Interviewer: The target is a PAS fold-containing protein from Halomonas, with this sequence: MTTNPSELTACGSWWEHAPTGQLLVDAQGVVYACNAQLAEWIGRPSSALIGQLASGLFDPASRVVYLGLFAFRMATMGRVDEVHLVLRSVHHDDIPVLSCAARLTVDDERLTQISLLPIYRNNRLESELMYARQAAGKADDERSQALEALEQTKQQLRNIKDVHD

The starting nanobody, numbered sequentially along its chain, is: QVQLVESGGGLVRPGGSLRLSCAASGSISNIAFMGWYRQAPGKQRELVARIFSAGTINYADSVKGRFTISRDNAKNAVYLQMNSLKPEDTAVYYCNALNVYKQPSFYWGQGTQVTVSS

Co-folded model of the target and the binder:
């Protein structure tokens, strides 16, 4: 790995093919760079994203969060640790992501590097929990019905004993 | 690597015009933007104008309507037409480029002096 002393970003192949979405923006939120993974998720080539406002990558609700909360934390703390955003995709359903960011200074320009991680797993876990709760409810119903049937059988047996005695 | 060669600076009277040129060579297939910054004595370097590969253009508020950036893709060159020059435009003007091949890297020219004076 060879690093130019004037470069503070990740190594090229490592960054370009990282499994997370990677985005570099300037102080006005203009996209300077976008890695292959993020371009793939959005369904547009990185060349089409460069020069555009990063807020336009997100759904309308997330644009408000990005321009408000995200921007505020970057201005006051120089980093963002956990902000939920939703990416728009040309070819697929929108993609909920967890975002984090840090200040990066290159040749006296203050940039923001943003990392994006899809959170499809959380949605799947919530679905699995809902299914498990429904199955547990059905098992309780079946148990209750079995107990009622057992009580009826016990009563029938008591009735039979009483008649022969 | 990217090499930037600038030209076109000089001395001009207020209200005059100059045209700056910057040609890029080397590993130029992944240049995200080219543009111009300037630095006056005792001041921080500031963006003047830039043009992105997709065609988006940004200007500093102080130069809007007076300066025009343009690009010649065949020559891999950008130009800054500076009209209605004011003494406040006096600075060293630097061509710059952002290359995004493998990793984002800024490249700078040597600078060319622009002086607006009577």
């Amino acid at each position: 790995m060879t690093t130019n002393p004037s470069e503070l970003t990740a190594c090229g192949s490592w960054w370009e093919h990282a499994p997370t979405g990677q985005l570099l923006v300037d102080a006005q939120g203009v996209v300077y760079a976008c890695n292959a993974q993020l371009a793939e998720w959005i369904g547009r080539p990185s060349s089409a994203l460069i020069g555009q406002l990063a807020s336009g990558l997100f759904d309308p609700a997330s644009r408000v969060v990005y321009l408000g909360l995200f921007a505020f934390r970057m201005a006051t703390m120089g980093r963002v640790d956990e902000v939920h955003l939703v990416l728009r995709s040309v070819h697929h359903d929108d993609i909920p992501v967890l975002s984090c960011a840090a200040r990066l200074t290159v040749d006296d320009e203050r940039l923001t590097q943003i990392s994006l991680l899809p959170i499809y797993r959380n949605n799947r876990l919530e679905s699995e929990l809902m299914y498990a709760r429904q199955a547990a409810g059905k098992a309780d119903d079946e148990r209750s019905q079995a107990l009622e049937a057992l009580e009826q059988t016990k009563q029938q047996l008591r009735n039979i004993k009483d008649v022969h005695d | 690597q990217v090499q930037l060669v600038e030209s076109g600076g000089g001395l001009v009277r207020p209200g005059g015009s100059l045209r700056l040129s910057c040609a890029a060579s080397g590993s130029i297939s992944n240049i995200a933007f080219m543009g111009w910054y300037r630095q006056a004595p005792g001041k921080q370097r500031e963006l003047v104008a830039r043009i992105f590969s997709a065609g988006t253009i940004n200007y500093a508020d102080s130069v809007k309507g007076r300066f025009t950036i343009s690009r010649d893709n065949a020559k891999n060159a950008v130009y800054l037409q500076m009209n209605s020059l004011k003494p406040e435009d006096t600075a060293v003007y630097y061509c710059n480029a952002l290359n995004v091949y493998k990793q984002p890297s800024f490249y700078w020219g040597q600078g060319t002096q622009v002086t607006v004076s009577s």

Designer: Every structure and binding outcome here is a computational prediction, and none comes from an assay.

Interviewer: Does F to I at binder position 33 push the affinity up or down?

Designer: Down, in the prediction. In CDR1, F33 rests against target Y32, and with isoleucine the binder has no reliable placement. The smaller, branched side chain may be a poor substitute for a ring against that tyrosine.

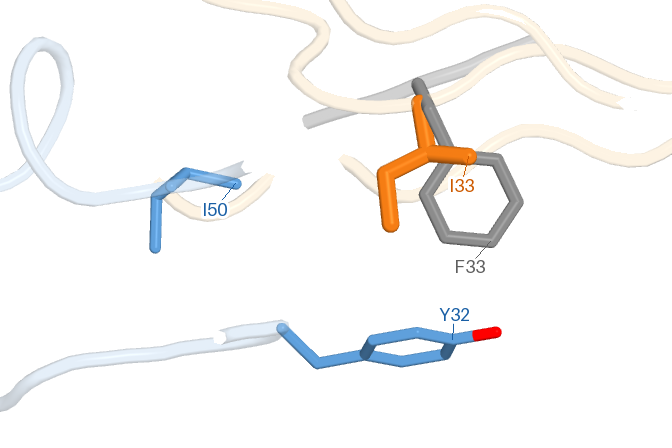
F to I at position 33 beside target Y32 and I50, with the old side chain gray, the new one orange and target residues blue. Dashes in these pictures mark polar contacts in a single prediction; the text follows the consensus of the predictions, so the two can differ.

Interviewer: In the computational model, does F to Y at position 106 tighten or loosen the complex?

Designer: It loosens it. The binder's F106, in CDR3, lies against target Y32, V106 and L111, while the tyrosine candidate has no convincing bound arrangement. An added hydroxyl may be costly in such largely nonpolar surroundings.

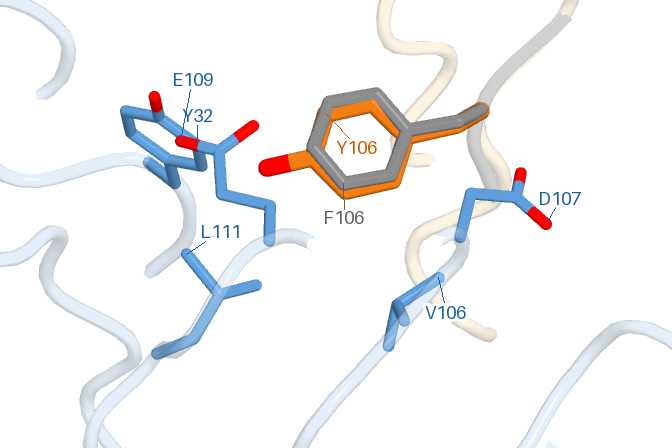
F to Y at position 106, overlaid on the parent's pose, with target Y32, V106 and L111.

Interviewer: Does P to F at position 104 make this a weaker binder?

Designer: Yes, it is predicted to be weaker. P104 in CDR3 touches target L24, and the docking becomes uncertain with phenylalanine. The loop may need proline's rigidity, or lack room for the larger ring.

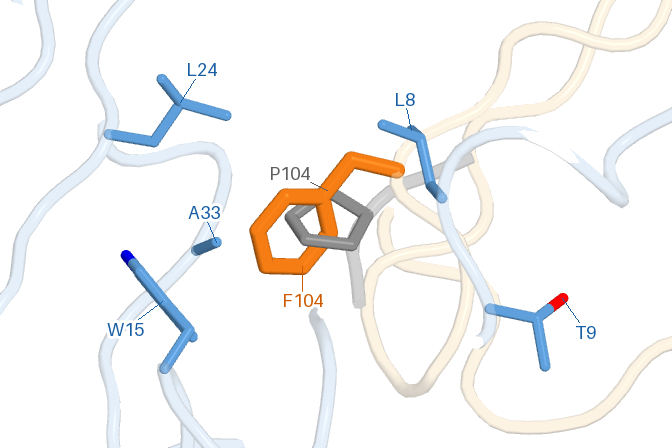
P to F at position 104, with target W15, L24 and A33.

Interviewer: Which way does F to Y at position 52 move the affinity?

Designer: Up, by the prediction, and this candidate becomes the parent sequence. F52 in CDR2 sits against target V30, Y32, I50 and G51. Tyrosine keeps all of these but Y32 and adds a hydrogen bond to target D26, so this hydroxyl appears to have a suitable partner.

The binder also shifts. Its R50 gains a salt bridge to target E109, its T56 hydrogen bonds to the backbone of target G51, and its R45 trades a bond to the backbone of target D107 for contact with D108. Target Y32 loses a hydrogen bond from binder R50 and contact with binder L98. The gain may reflect this whole rearrangement.

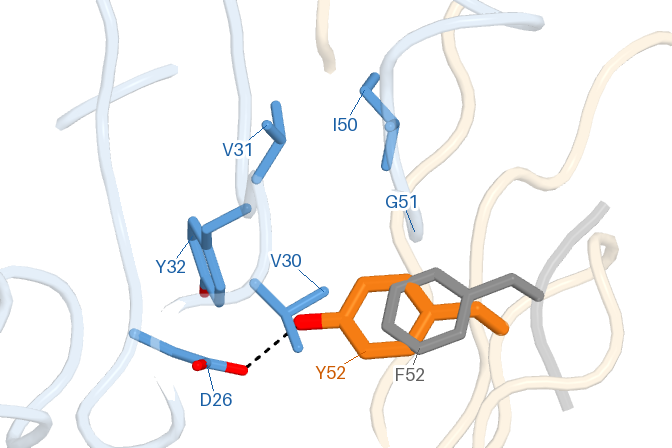
F to Y at position 52, with target D26, V30, I50 and G51.

Interviewer: Is the modelled complex tighter or looser with A to G at position 54?

Designer: Much looser. A54 in CDR2 only grazes target I50 and Q52, yet glycine leaves no dependable pose. Such light contacts don't explain the drop, though extra backbone flexibility might.

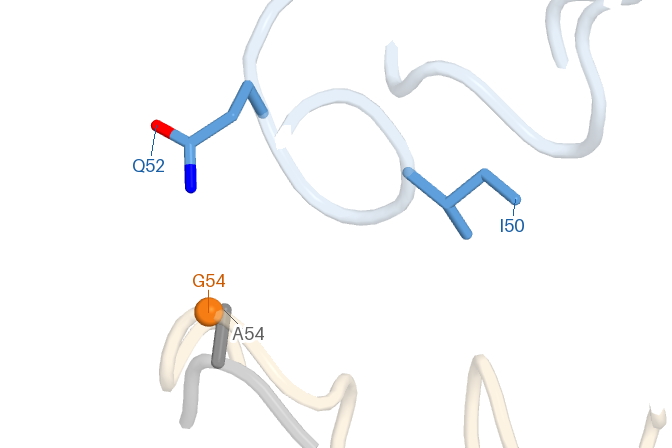
A to G at position 54, with target I50 and Q52.

Interviewer: Does A to S at position 32 weaken binding?

Designer: Yes, predicted binding is far weaker. The binder's A32, in CDR1, leans on target I50, and with serine the complex is poorly defined. A polar hydroxyl probably suits that hydrocarbon side chain less than a plain methyl does.

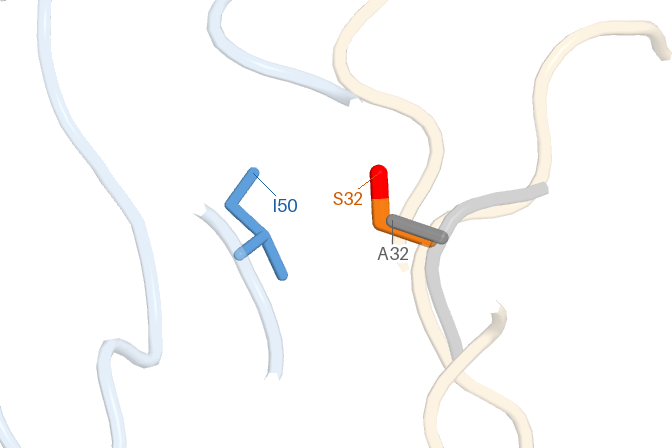
A to S at position 32, with target I50.

Interviewer: What about S to L at position 53: affinity up or down?

Designer: Down, as computed. Neither residue makes a consistent target contact from this CDR2 position. Elsewhere, binder W108 loses its contact with target T3, but nothing at the mutated site explains the result.

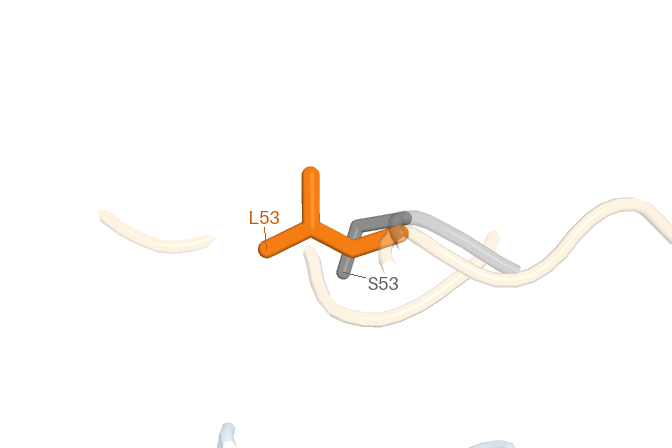
S to L at position 53, with no target residue near enough to draw.

Interviewer: Does S to P at position 105 tighten or loosen the modelled complex?

Designer: It loosens it greatly. S105 in CDR3 just brushes target T9, and the proline candidate cannot be placed with confidence. Proline restricts the backbone, which could disturb the hydrogen bond that neighbouring binder F106 makes from its backbone to T9.

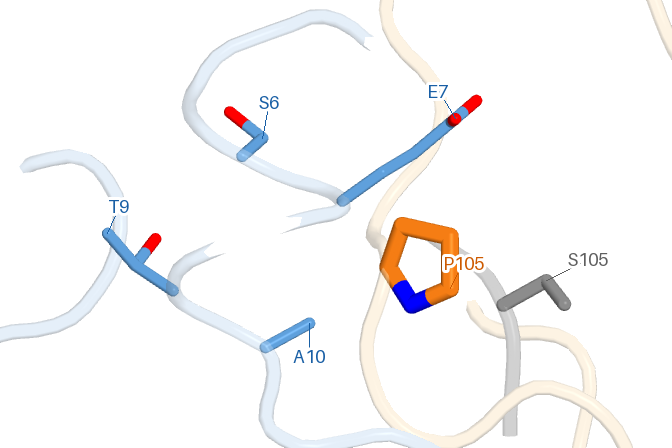
S to P at position 105, with target S6, E7, T9 and A10.

Interviewer: Is the binder weaker with N to W at position 58?

Designer: Yes, far weaker in the prediction. N58 in CDR2 hydrogen bonds to target D26 and Q28 and also rests against Q28. With tryptophan, no clear binding mode emerges. A bulky indole presumably cannot reproduce the small amide's bonds.

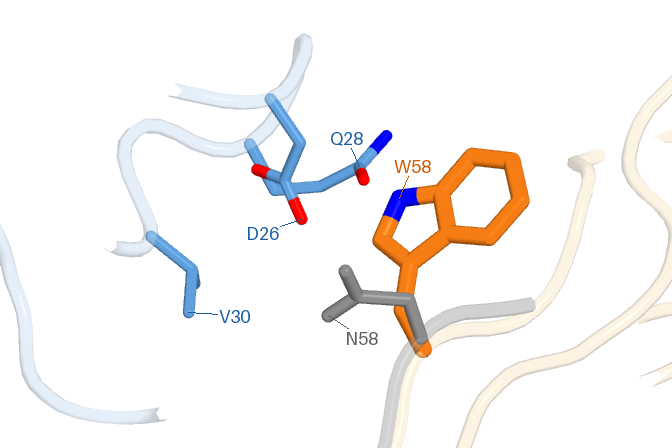
N to W at position 58, overlaid on the parent's pose, with target D26, Q28 and V30.

Interviewer: Does F to T at position 33 raise or lower the affinity?

Designer: It lowers the computed affinity sharply. The contact between binder F33 and target Y32 gives way to an uncertain pose. Threonine, like isoleucine, is branched and smaller than phenylalanine, which again suggests that the broad ring matters.

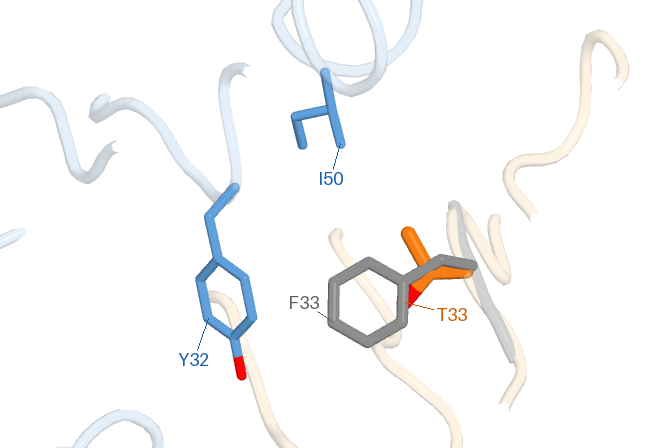
F to T at position 33, overlaid on the parent's pose, with target Y32 and I50.

Interviewer: In the model, does N to K at position 58 tighten or loosen the complex?

Designer: It loosens it severely, leaving no trustworthy pose. A positive charge might seem a good match for target D26, but lysine is long and its side chain cannot accept hydrogen bonds. It probably cannot engage D26 and Q28 together as asparagine does.

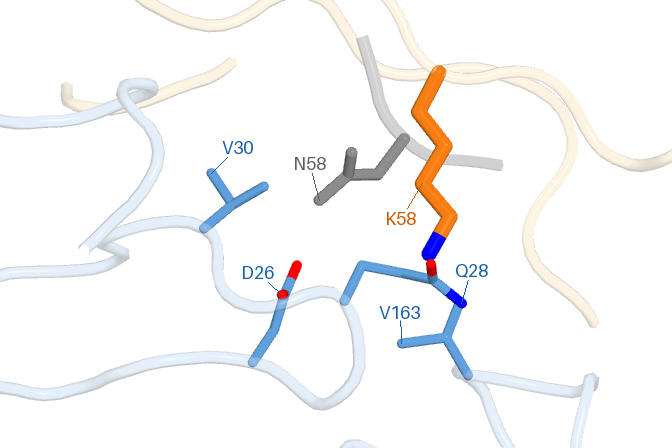
N to K at position 58, with target D26, Q28 and V30.

Interviewer: Does N to V at position 58 make the binder weaker?

Designer: Yes, it is expected to be much weaker, and its placement is unresolved. Valine is close to asparagine in size, but its side chain cannot hydrogen bond to target D26 or Q28. Compactness alone seems insufficient.

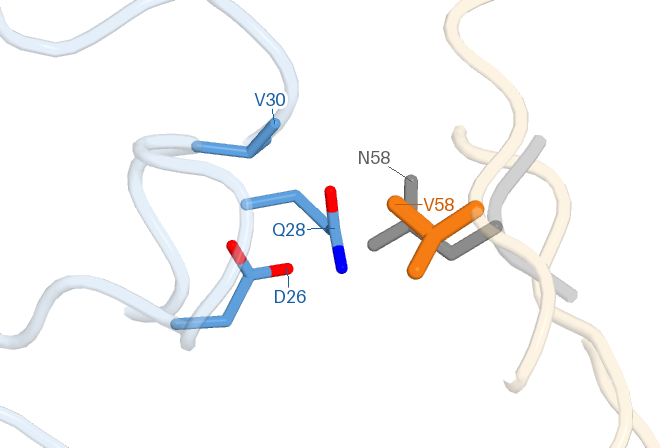
N to V at position 58, with target D26, Q28 and V30.

Interviewer: Where does R to V at position 50 send the affinity?

Designer: Far down, in the prediction. The binder's R50, in CDR2, forms salt bridges with target D26 and E109 and lies against Y32. Valine has neither the charge nor the reach, which likely explains why no firm pose remains.

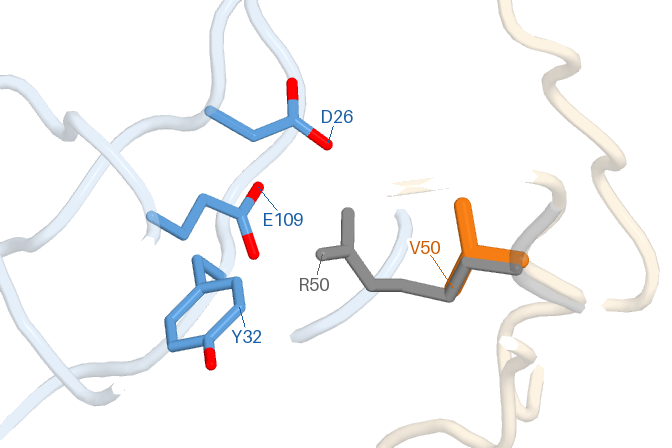
R to V at position 50, overlaid on the parent's pose, with target D26, Y32 and E109.

Interviewer: Does F to Y at position 33 give a tighter or looser modelled complex?

Designer: A far looser one, with doubtful geometry. Tyrosine retains the ring that F33 sets against target Y32, so being aromatic is apparently not enough. The hydroxyl may crowd the site or be buried without a partner.

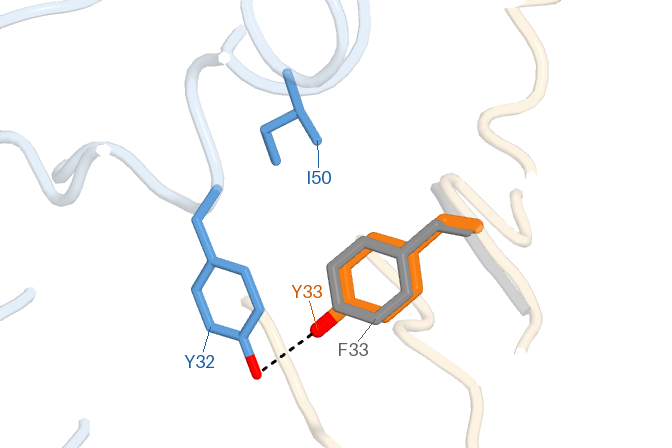
F to Y at position 33, with target Y32 and I50.

Interviewer: Does N to D at position 58 weaken the binder?

Designer: Yes, by a wide margin in the prediction, and no settled pose replaces the one bonded to target D26 and Q28. Aspartate keeps asparagine's shape but loses its hydrogen bond donor, and its negative charge probably repels D26.

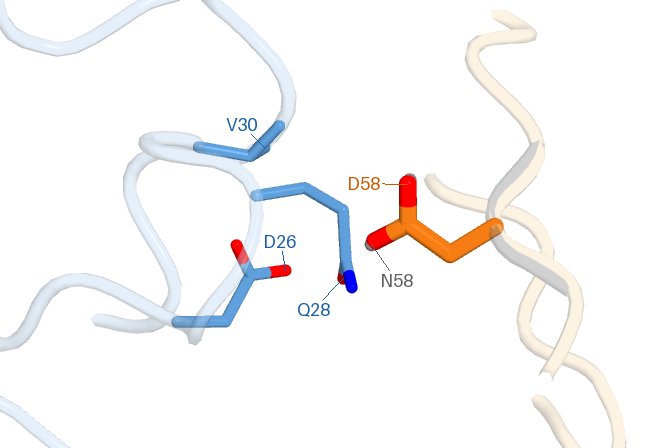
N to D at position 58, overlaid on the parent's pose, with target D26, Q28 and V30.

Interviewer: Does R to E at position 50 push the affinity up or down?

Designer: Steeply down, as computed, with no credible docking. Glutamate puts a negative charge where arginine bridges target D26 and E109. Taken with valine, this suggests that the acidic pair needs a positive partner.

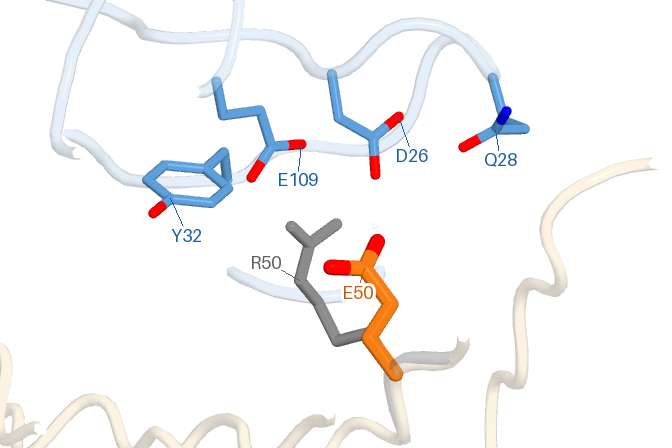
R to E at position 50, overlaid on the parent's pose, with target D26, Y32 and E109.

Interviewer: In the model, does F to I at position 106 tighten or loosen the complex?

Designer: It tightens it greatly, and this candidate becomes the parent sequence. With Y52 in the binder, F106 lies against target S6, L8 and Y32, and its backbone hydrogen bonds to T9. Isoleucine keeps those same partners, so the contacts alone don't explain the gain. A smaller nonpolar side chain may fit more comfortably. That would agree with the loss for the larger, more polar tyrosine, although that mutation has a different parent and pose.

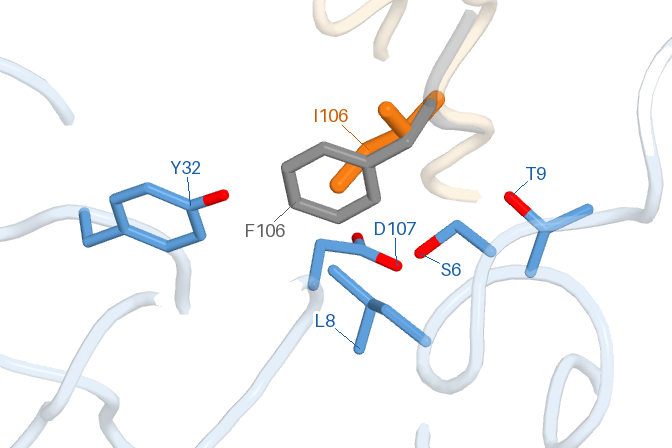
F to I at position 106, with target S6, L8, T9 and Y32.

Interviewer: Does N to D at position 30 make this a weaker binder?

Designer: No, predicted binding is about the same, and the parent sequence stays. N30 in CDR1 only skims target S47, and aspartate makes no lasting contact. The position seems too peripheral for this charge to matter.

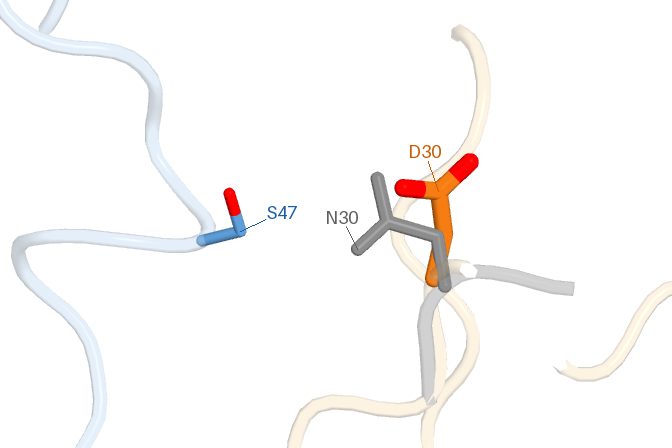
N to D at position 30, with target S47.

Interviewer: Which sequence comes out best?

Designer: The one carrying F to Y at position 52 and F to I at position 106. It is predicted to bind far better than the starting nanobody, with moderate confidence in its interface: QVQLVESGGGLVRPGGSLRLSCAASGSISNIAFMGWYRQAPGKQRELVARIYSAGTINYADSVKGRFTISRDNAKNAVYLQMNSLKPEDTAVYYCNALNVYKQPSIYWGQGTQVTVSS

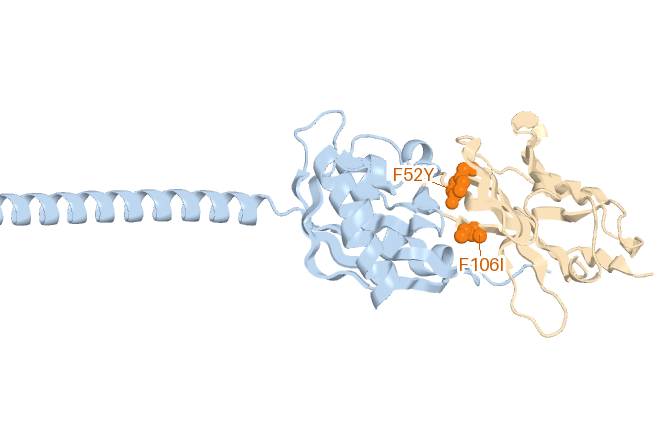
The final complex, with the target pale blue, the binder pale orange and the mutated side chains as orange spheres.

Interviewer: What does this target want from a binder?

Designer: The predictions favor a precise polar network around target D26. On the binder, that means arginine at 50 to bridge D26 and E109, asparagine at 58 to bond with D26 and Q28, and tyrosine at 52 to bond with D26 while covering target V30, I50 and G51.

They also favor well-fitted nonpolar side chains nearby: phenylalanine at 33 and isoleucine at 106 against target Y32, and alanine at 32 against target I50. The binder's loops fare better keeping S53, A54, P104 and S105, possibly for their shape.

The predictions argue against removing the positive charge at 50, replacing the amide at 58 or shrinking the side chain at 33. They also disfavor a hydroxyl at 32, 33 or 106, whereas at 52 it helps, apparently because an acceptor lies within reach.